# Reading an Interface One Mutation at a Time: A Minibinder for Sm D2

An exposed phenylalanine, held on a strand and flanked by basic side chains, is the most distinctive feature of the site considered here. It belongs to the small nuclear ribonucleoprotein Sm D2, a core component of the spliceosome's snRNPs. The binder is a three-helix minibinder of 76 residues. Both the structures and the binding effects were computed, by scoring interfaces that a model had generated; nothing was measured.

Target, Sm D2: MSRPMEEDAPSKNEEEEFSTGPLSVLMMSVKNNTQVLINCRNNKKLLGRVRAFDRHCNMVLENVREMWTEVPKTGKGKKKAQPVNKDRFISKMFLRGDSVIIVLRNPK

Starting binder: PREFPEEELEGFSSPLFKDMAYFLMNFAGELSEEKREEIYELLLDFLRRVRREGLSEEERVDRLEDFVVEIVEEYQ

Predicted starting complex, target first:
């Protein structure tokens, strides 16, 4: 009996689920064409607009700025242990939901 | 309305590949019956082509990602 499965959830519970939590942030991005900030497990952050998503947080993103930090290691004994911020632009991408740690409205 | 024949995913071992294929099926399921059928036929043709081409799993994933993002762009 106990089938509160997210895939088979009653329709009214889906509306309530989308009004709170990370799925609501994704839905607002789709509806309002606004950016979200996504922290991913590979230590990258993604800033972009959500075009489509599912209840597992798989999504297609558009106009993505991917951001991360690197510590240079080819210094050959030079003391350059300072992290360097990196970014790149990705026009469209698929993001697997299990890579997602947290989804935030575009901060500050 | 007809369901996508999931046996067409047999032989693809990458979890990412399967997640993307299921994502597209879910996306299509939210559309009109006509558009859903169009996407299903495109996905079926895609899967049969990549199966024939002898690609690595990484190459298949790259191909499917491009396919998924293009379909979402076209049908959103």
């Amino acid at each position: 009996m106990s089938r509160p499965m997210e895939e088979d959830a009653p329709s009214k519970n889906e509306e309530e689920e989308f009004s709170t939590g990370p799925l609501s942030v994704l839905m607002m991005s789709v509806k309002n064409n606004t950016q979200v900030l996504i922290n991913c497990r590979n230590n990258k952050k993604l800033l972009g607009r959500v075009r489509a998503f599912d209840r597992h947080c798989n999504m297609v993103l558009e106009n993505v700025r991917e951001m991360w930090t690197e510590v240079p290691k080819t210094g050959k004994g030079k003391k350059k242990a300072q992290p360097v911020n990196k970014d790149r632009f990705i026009s469209k991408m698929f993001l697997r939901g299990d890579s997602v740690i947290i989804v935030l409205r575009n901060p500050k | 309305p007809r369901e996508f024949p999931e046996e067409e995913l047999e032989g693809f071992s990458s979890p990412l590949f399967k997640d993307m294929a299921y994502f597209l099926m879910n996306f299509a399921g939210e559309l009109s019956e006509e558009k859903r059928e169009e996407i299903y036929e495109l996905l079926l043709d895609f899967l049969r082509r990549v199966r024939r081409e002898g690609l690595s799993e990484e190459e298949r994933v790259d191909r499917l990602e491009d396919f998924v993002v293009e379909i979402v762009e076209e049908y959103q």

The phenylalanine is target Phe94. Around it lay target Ala52, Phe53, Asn58, Met59 and Val60, a largely nonpolar surface, while target Arg51, Lys92 and Arg96 supplied positive charge and target Asp54 and Asp98 negative charge.

The starting binder met this surface with helices 1 and 3. On helix 1, Phe23 reached seven target residues: Ala52, Phe53, Asp54, Asn58, Met59, Val60 and Phe94. Phe27 lay on Ala52, Met20 on Phe94, and Leu16 on Phe94 and Arg96, while Asp19 formed a salt bridge with Arg96 despite lying near the like-charged Asp98. On helix 3, Glu65 lay against Phe94 and hydrogen-bonded to its backbone, Val69 and Val72 covered nonpolar surface, and Glu73 lay along Lys92. Gln76, at the end of the chain, rested on Arg51. Helix 2 had no steady part in the contact.

Each mutant below was compared with the reference, meaning the best design up to that point. The starting binder was the first reference.

## 1. Met20Phe

Met20, on helix 1 of the binder, lay against target Phe94. The mutation replaced its flexible, sulfur-containing chain with a rigid aromatic ring. Predicted affinity fell, and the reference was kept. Phe20 still touched Phe94, and binder Val68 now did too, but Leu16 lost its contact with Phe94 and Asp19 lost its salt bridge with target Arg96. The bulkier ring probably disturbed its neighbors on helix 1.

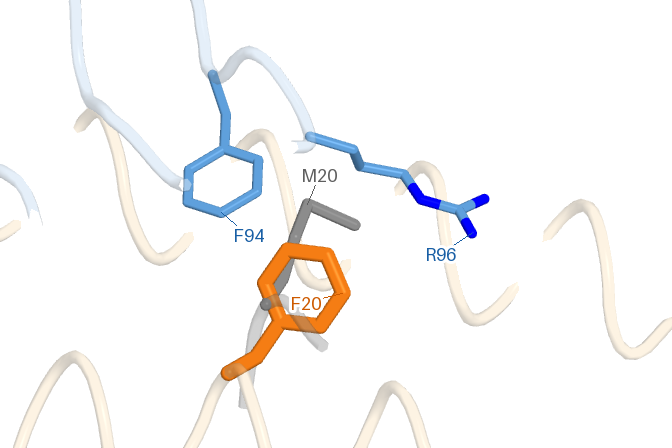
Met20Phe on the binder, with the old side chain in gray, the new one in orange, and target residues Phe94 and Arg96 in blue. Throughout, dashed lines are the polar contacts of just the one model drawn; the text counts only contacts that most of the models share.

## 2. Phe23Tyr and Glu65Ala

This mutant carried two mutations. Phe23, on helix 1, was the binder's most connected residue, with its seven target contacts; tyrosine kept the ring and added a hydroxyl. Glu65, on helix 3, packed on target Phe94 and hydrogen-bonded to its backbone; alanine removed nearly all of that side chain. Predicted affinity fell sharply, so the reference stood. The model no longer placed either residue with confidence, leaving no new contacts to interpret. A polar hydroxyl may have suited the nonpolar surroundings of Phe23 poorly, but the pair cannot show which mutation did the harm.

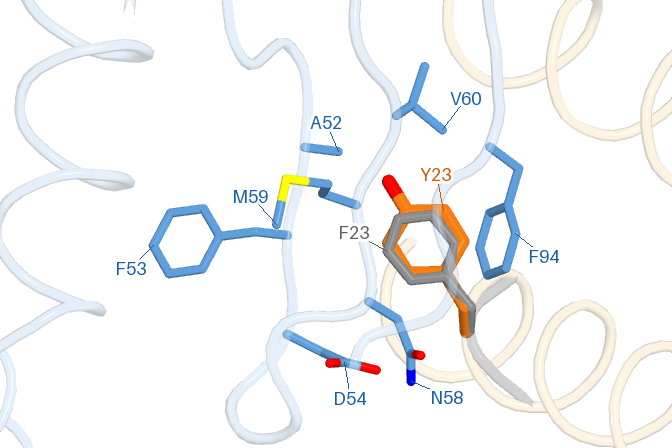
Phe23Tyr laid onto the earlier design's pose, with target residues Ala52, Phe53, Asp54, Asn58, Met59, Val60 and Phe94.

## 3. Phe27Trp

Phe27, one helical turn beyond Phe23, packed on target Ala52. Tryptophan offered a larger aromatic surface at the same place. The result was a steep drop in predicted affinity, and the mutation was not carried forward. Trp27 still lay on Ala52, and binder Val72 gained a contact with target Arg51, but Glu73 lost its contact with target Lys92. The likeliest reason is size: the larger ring kept its own contact while its surroundings shifted.

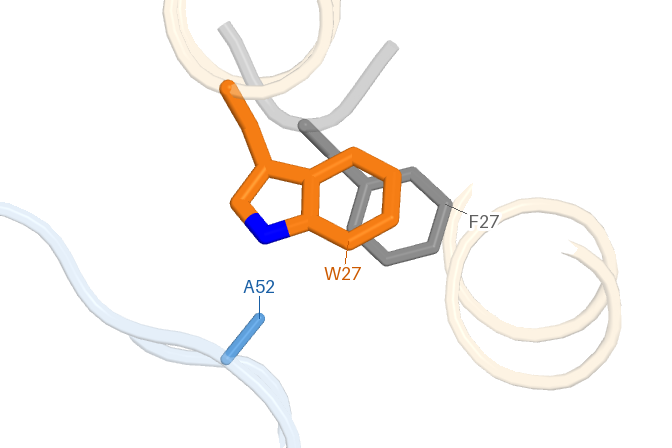
Phe27Trp on the binder, with target residue Ala52.

## 4. Phe27Tyr and Glu73Ala

The same phenylalanine was next changed to tyrosine, which is closer to it in size. Alongside it, Glu73 on helix 3, which lay against target Lys92, became alanine and lost its negative charge. Predicted affinity again fell a long way, and the reference remained in place. Neither new side chain had a reliable position in the model. Losing an acidic group beside a lysine is a plausible cost, as is placing a hydroxyl near Ala52, but the two effects could not be separated.

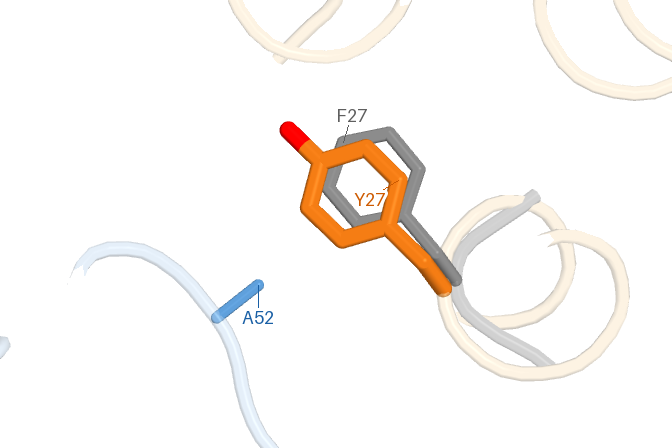
Phe27Tyr laid onto the earlier design's pose, with target residue Ala52.

## 5. Phe23Tyr and Glu73Ala

Here two mutations already described were brought together: the added hydroxyl at position 23, in the middle of the nonpolar contact, and the loss of the acid that faced target Lys92. For this mutant, too, predicted affinity dropped severely, and the reference did not change. The modelled interface was not dependable at either position. Phe23Tyr had now appeared in two poor mutants with different partners, which cast suspicion on it without isolating it.

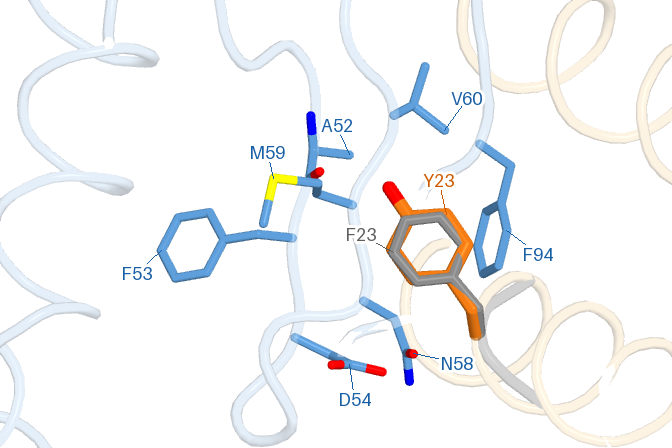
Phe23Tyr laid onto the earlier design's pose, with target residues Ala52, Phe53, Asp54, Asn58, Met59, Val60 and Phe94.

## 6. Val68Met and Val69Ile

Two neighbors on helix 3 were enlarged together. Val68 made only glancing contact with target Val60 and Phe94, whereas Val69 packed firmly on target Val60, Lys92 and Met93. Methionine is longer and more flexible than valine; isoleucine is larger by a single carbon. Predicted affinity fell far below that of the reference, which was retained. With no trustworthy placement for either side chain, the contacts gave no explanation. Crowding by the added bulk is possible, but the result did not say at which position.

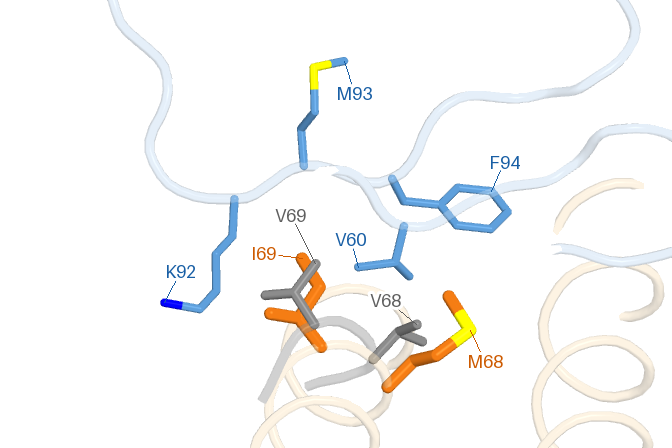
Val69Ile and Val68Met on the binder, with target residues Val60, Lys92, Met93 and Phe94.

## 7. Glu65Leu

Glu65 was now changed alone. In the reference it packed on target Phe94 and hydrogen-bonded to that residue's backbone; leucine could do the first but not the second. Predicted affinity was essentially unchanged, and the reference was kept. Leu65 packed on target Lys92, Met93 and Phe94, and the whole binder shifted. Binder Asp66 gained a salt bridge with Lys92 and Glu73 one with target Arg51, while Phe27 lost Ala52 and Val69 lost Met93. The gains and losses may simply have balanced.

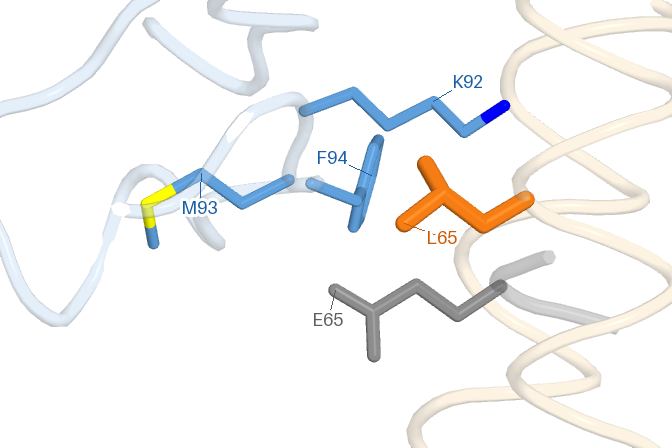
Glu65Leu on the binder, with target residues Lys92, Met93 and Phe94.

## 8. Glu37Asp and Val69Ile

Val69Ile returned with a different partner. Val69 packed on target Val60, Lys92 and Met93. Glu37, on helix 2, had no steady contact with the target, and aspartate kept its negative charge on a shorter chain. Predicted affinity rose, and this double mutant became the new reference. Ile69 packed on Lys92 and Met93, though no longer on Val60, and Asp37 remained clear of the target. A slightly larger nonpolar side chain at position 69 may have helped, but the two mutations were not tested apart. The result also hinted that Val68Met had been the harmful member of the earlier pair.

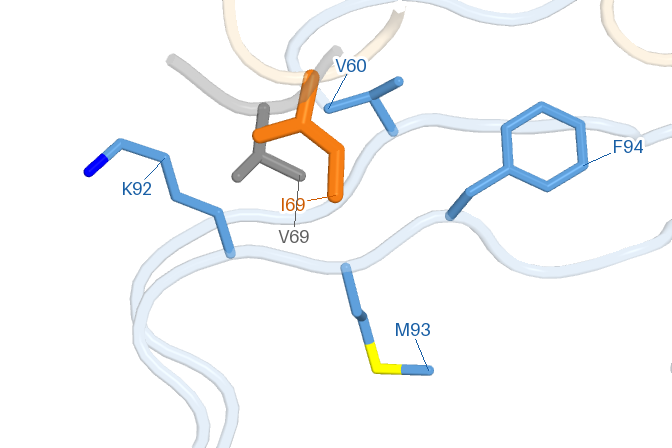
Val69Ile on the binder, with target residues Val60, Lys92, Met93 and Phe94.

## 9. Tyr40His

Tyr40 lay on helix 2 and had no lasting contact with the target. Histidine replaced its phenol ring with a smaller, more polar one. Against the new reference, predicted affinity held level, and the mutation was not adopted. His40 made no steady contact either, which fits a position that contributes little to the interface.

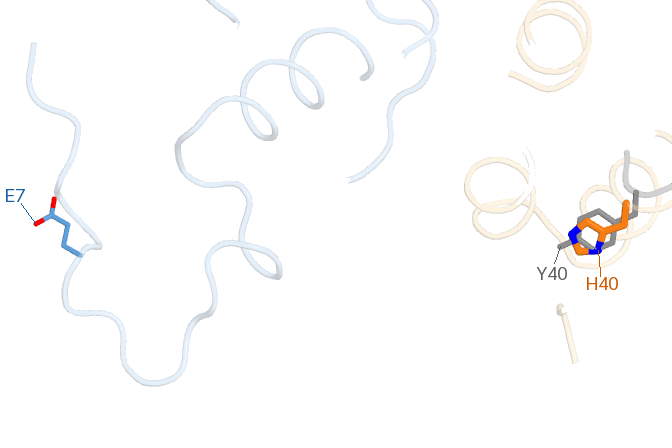
Tyr40His on the binder, with target residue Glu7.

## 10. Glu65Lys

In the current reference, Glu65 still packed on target Phe94, but its hydrogen bond to the backbone there was no longer present. Lysine reversed the charge while keeping a long side chain. Predicted affinity rose, and Glu65Lys joined Glu37Asp and Val69Ile in the reference. Lys65 made the same listed contact, with Phe94, so the contacts do not explain the gain. Nor would simple charge matching have suggested it, given that basic target residues lie nearby.

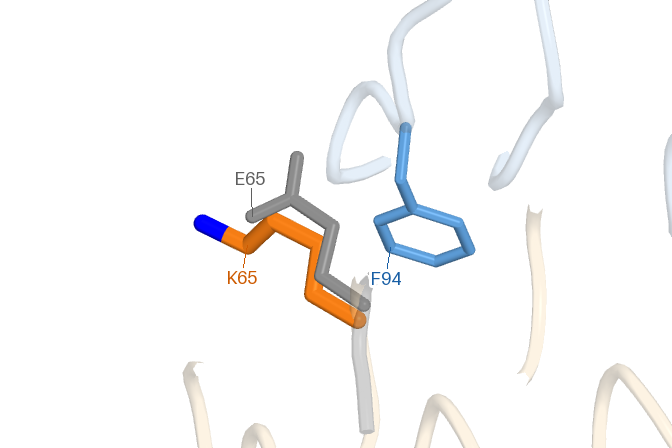
Glu65Lys on the binder, with target residue Phe94.

## 11. Phe27Lys

At position 27, where the phenylalanine packed on target Ala52, a lysine was introduced: a flexible, positively charged chain in place of a nonpolar ring. Predicted affinity fell sharply, leaving the reference as it was. The lysine side chain formed a hydrogen bond to the backbone of target Phe53 but no longer packed on Ala52. One new polar contact evidently did not make up for the lost aromatic packing.

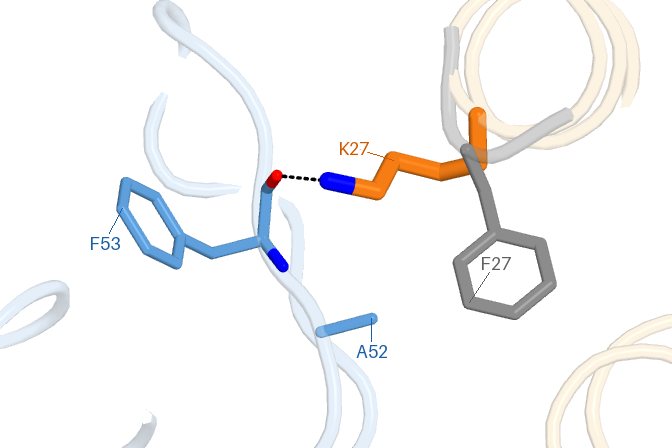
Phe27Lys on the binder, with target residues Ala52 and Phe53.

## 12. Leu42Arg

Leu42, on helix 2, did not touch the target to any steady degree. Arginine was longer and carried a positive charge. There was no real change in predicted affinity, and the reference was retained. Arg42 found no steady partner on the target, so its charge had little opportunity to matter there.

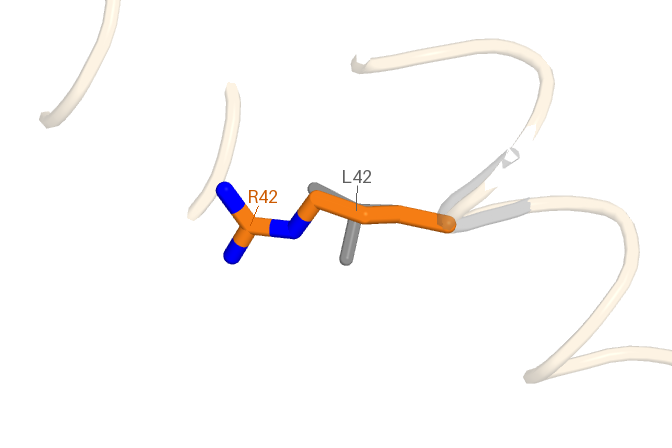
Leu42Arg, with the old binder laid onto the new pose and no target residue close enough to be drawn.

## 13. Glu3Pro

Glu3 sat in the loop at the start of the binder, away from the target. Proline removed its charge and stiffened the chain. Predicted affinity stayed about where it had been, and the mutation was left out of the reference. Pro3 made no steady contact, just as Glu3 had not, and a flexible end remote from the interface would be expected to tolerate such a change.

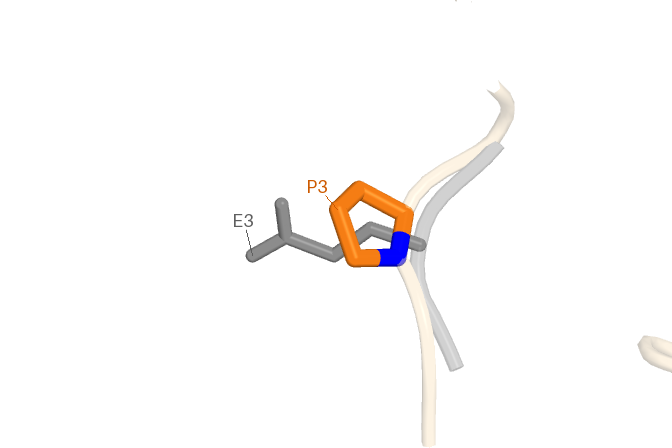
Glu3Pro on the binder, with no target residue close enough to be drawn.

## 14. Gly29Asn and Leu44Gly

Neither residue in this pair had a steady target contact. Gly29, on helix 1, gained a polar side chain as asparagine; Leu44, on helix 2, lost its side chain altogether as glycine. Predicted affinity fell, though not drastically, and the reference stood. The new residues did not touch the target steadily, so direct contacts cannot account for the loss. Glycine is a poor helix former, and a less stable binder is one possible cause, but the two mutations were not separated.

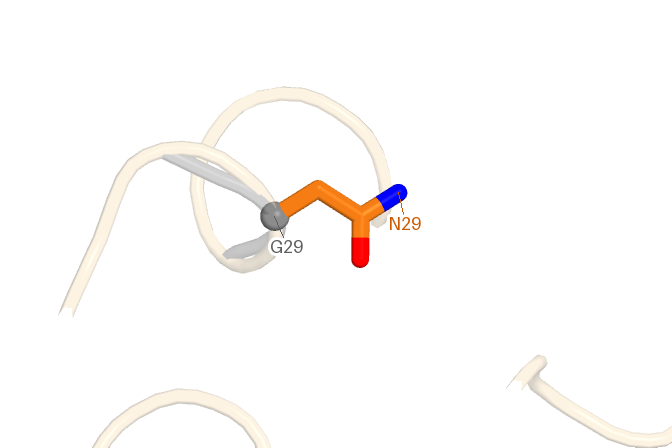
Gly29Asn, with the old binder laid onto the new pose and no target residue close enough to be drawn.

## 15. Glu73Lys

In the current reference, Glu73 both packed on target Lys92 and formed a salt bridge with it. The mutation put a positive charge where the negative one had been. Predicted affinity collapsed, and the reference was unchanged. No reliable interface was modelled around Lys73. Repulsion between two lysines, in place of a salt bridge, is the natural inference, and here no second mutation confused the reading.

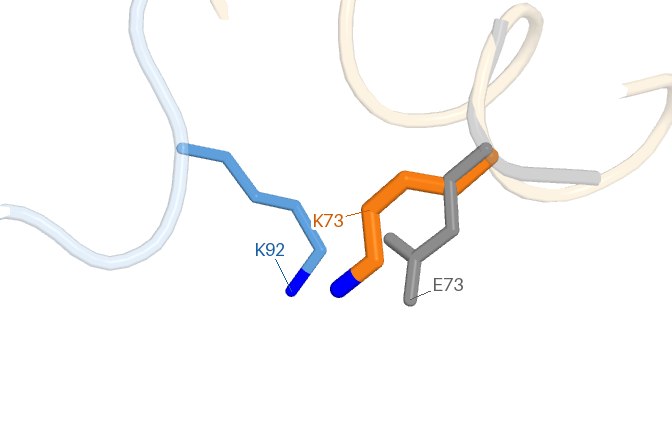
Glu73Lys laid onto the earlier design's pose, with target residue Lys92.

## 16. Leu16Gly and Val68Phe

Leu16, near the start of the helix 1 contact, packed on target Arg96; glycine left it with no side chain. Val68, on helix 3, only grazed target Val60 and Phe94; phenylalanine was much larger. Predicted affinity fell steeply, and neither mutation was kept. The model settled on no dependable position for either residue. Lost packing at 16 and excess bulk at 68 are both reasonable suspects, and the pair does not choose between them.

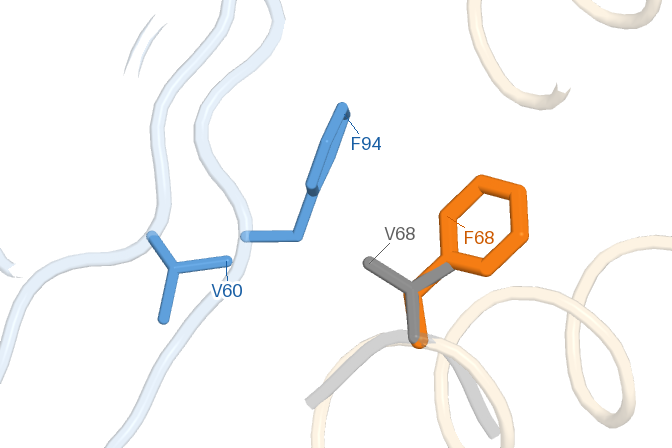
Val68Phe laid onto the earlier design's pose, with target residues Val60 and Phe94.

## 17. Met20Gly and Phe23Lys

Two helix 1 contacts were altered at once. Met20 packed on target Phe94 and was cut back to glycine; Phe23, with its seven target contacts, became a charged lysine. Predicted affinity fell by a large margin, and the reference held. Neither replacement was placed with confidence. Removing one nonpolar side chain and putting a charge in place of another would both be expected to weaken a nonpolar contact, though their shares remain unknown.

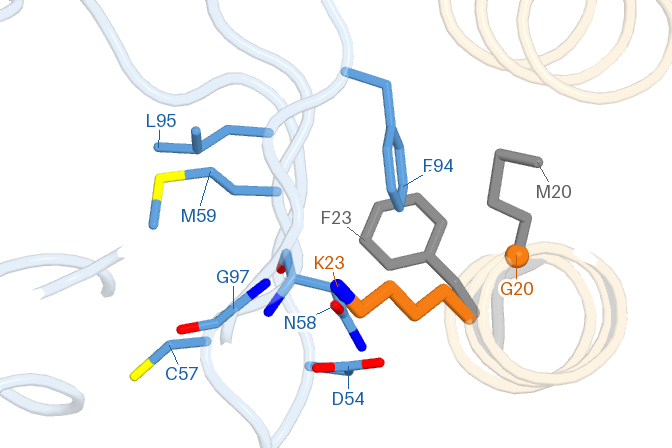
Phe23Lys and Met20Gly laid onto the earlier design's pose, with target residues Asp54, Cys57, Asn58, Met59, Phe94, Leu95 and Gly97.

## 18. Met20Ala

Met20 was then shortened on its own, to alanine, at the point where it packed on target Phe94. Predicted affinity fell, and methionine stayed in the reference. Ala20 still touched Phe94, and binder Leu16 and Val68 moved onto the same ring. These extra contacts did not compensate, perhaps because alanine offers much less nonpolar surface. With phenylalanine also inferior here, a side chain of methionine's size and flexibility seemed to fit best.

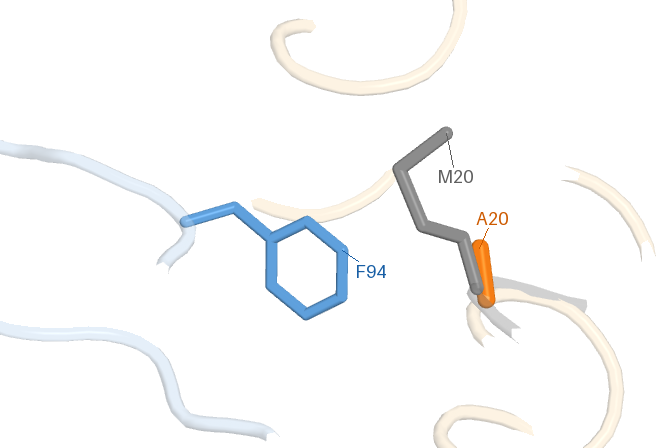
Met20Ala on the binder, with target residue Phe94.

## 19. Phe23Leu

Finally, Phe23 was changed alone. Leucine kept the nonpolar character of this seven-contact residue but gave up the aromatic ring. Predicted affinity fell sharply, and the reference was retained. Leu23 kept Ala52, Phe53, Asn58, Met59 and Phe94 but lost target Asp54 and Val60. Binder Asn26 gained a hydrogen bond to the backbone of Phe53, while Asp19 lost its salt bridge with Arg96. The smaller, non-aromatic side chain probably filled the site less completely.

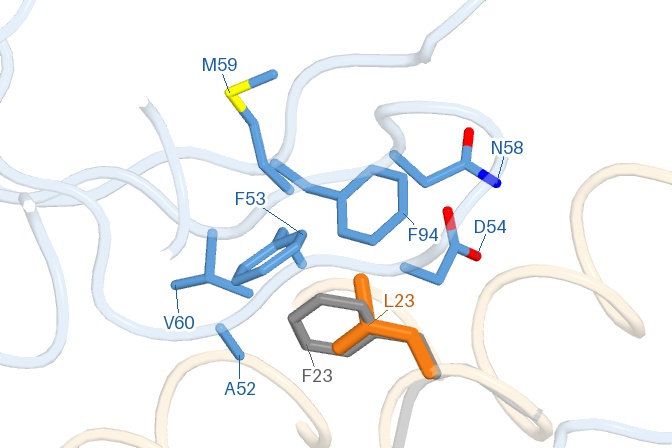
Phe23Leu, with the old binder laid onto the new pose and target residues Ala52, Phe53, Asp54, Asn58, Met59, Val60 and Phe94.

## The final design

The best design overall was the mutant from section 10, carrying Glu37Asp, Val69Ile and Glu65Lys. Its predicted affinity was far above that of the starting binder, and its interface was modelled with confidence.

Final binder: PREFPEEELEGFSSPLFKDMAYFLMNFAGELSEEKRDEIYELLLDFLRRVRREGLSEEERVDRLKDFVIEIVEEYQ

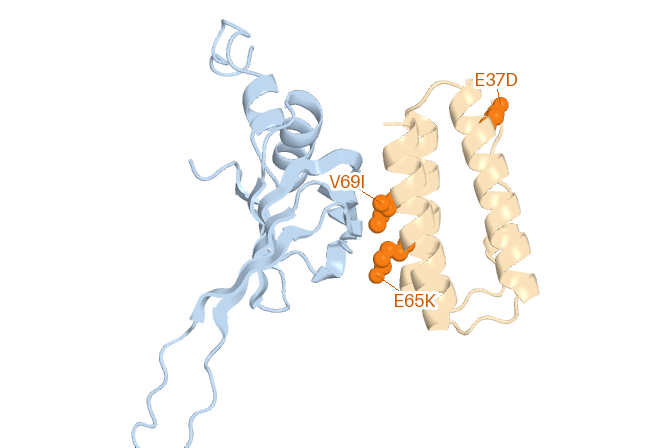
The whole final complex, with Sm D2 in pale blue, the binder in pale orange, and the side chains that differ from the start (Asp37, Lys65 and Ile69) as orange spheres.

## What this target wants from a binder

The predictions favor a nonpolar, aromatic core on helix 1. Position 23 carried the most contacts and called for phenylalanine: leucine alone was much worse, and tyrosine and lysine appeared only in poor double mutants. Position 27 also favored phenylalanine, since tryptophan and lysine each failed alone and tyrosine failed in company. At position 20, methionine outperformed both a bulkier ring and a small alanine against target Phe94.

On helix 3, position 73 favored an acid facing target Lys92. Lysine there was severely unfavorable, and alanine appeared only in poor pairs. Position 65 was more permissive: leucine matched glutamate, and lysine improved on it for reasons the contacts do not reveal. Isoleucine at 69 was part of an improvement, but its separate effect is unproven. Larger side chains at 68 occurred only in failed pairs and are best treated with caution.

Leu16 and Asp19, both near target Arg96, seem worth keeping, though neither was tested alone. Away from the interface, single mutations at positions 3, 40 and 42 changed little, yet the pair at 29 and 44 was harmful, so distance from the target did not guarantee freedom. In short, the predictions favor preserving the phenylalanines and the acid opposite Lys92, making modest changes around them, and avoiding polar or charged groups in the nonpolar center.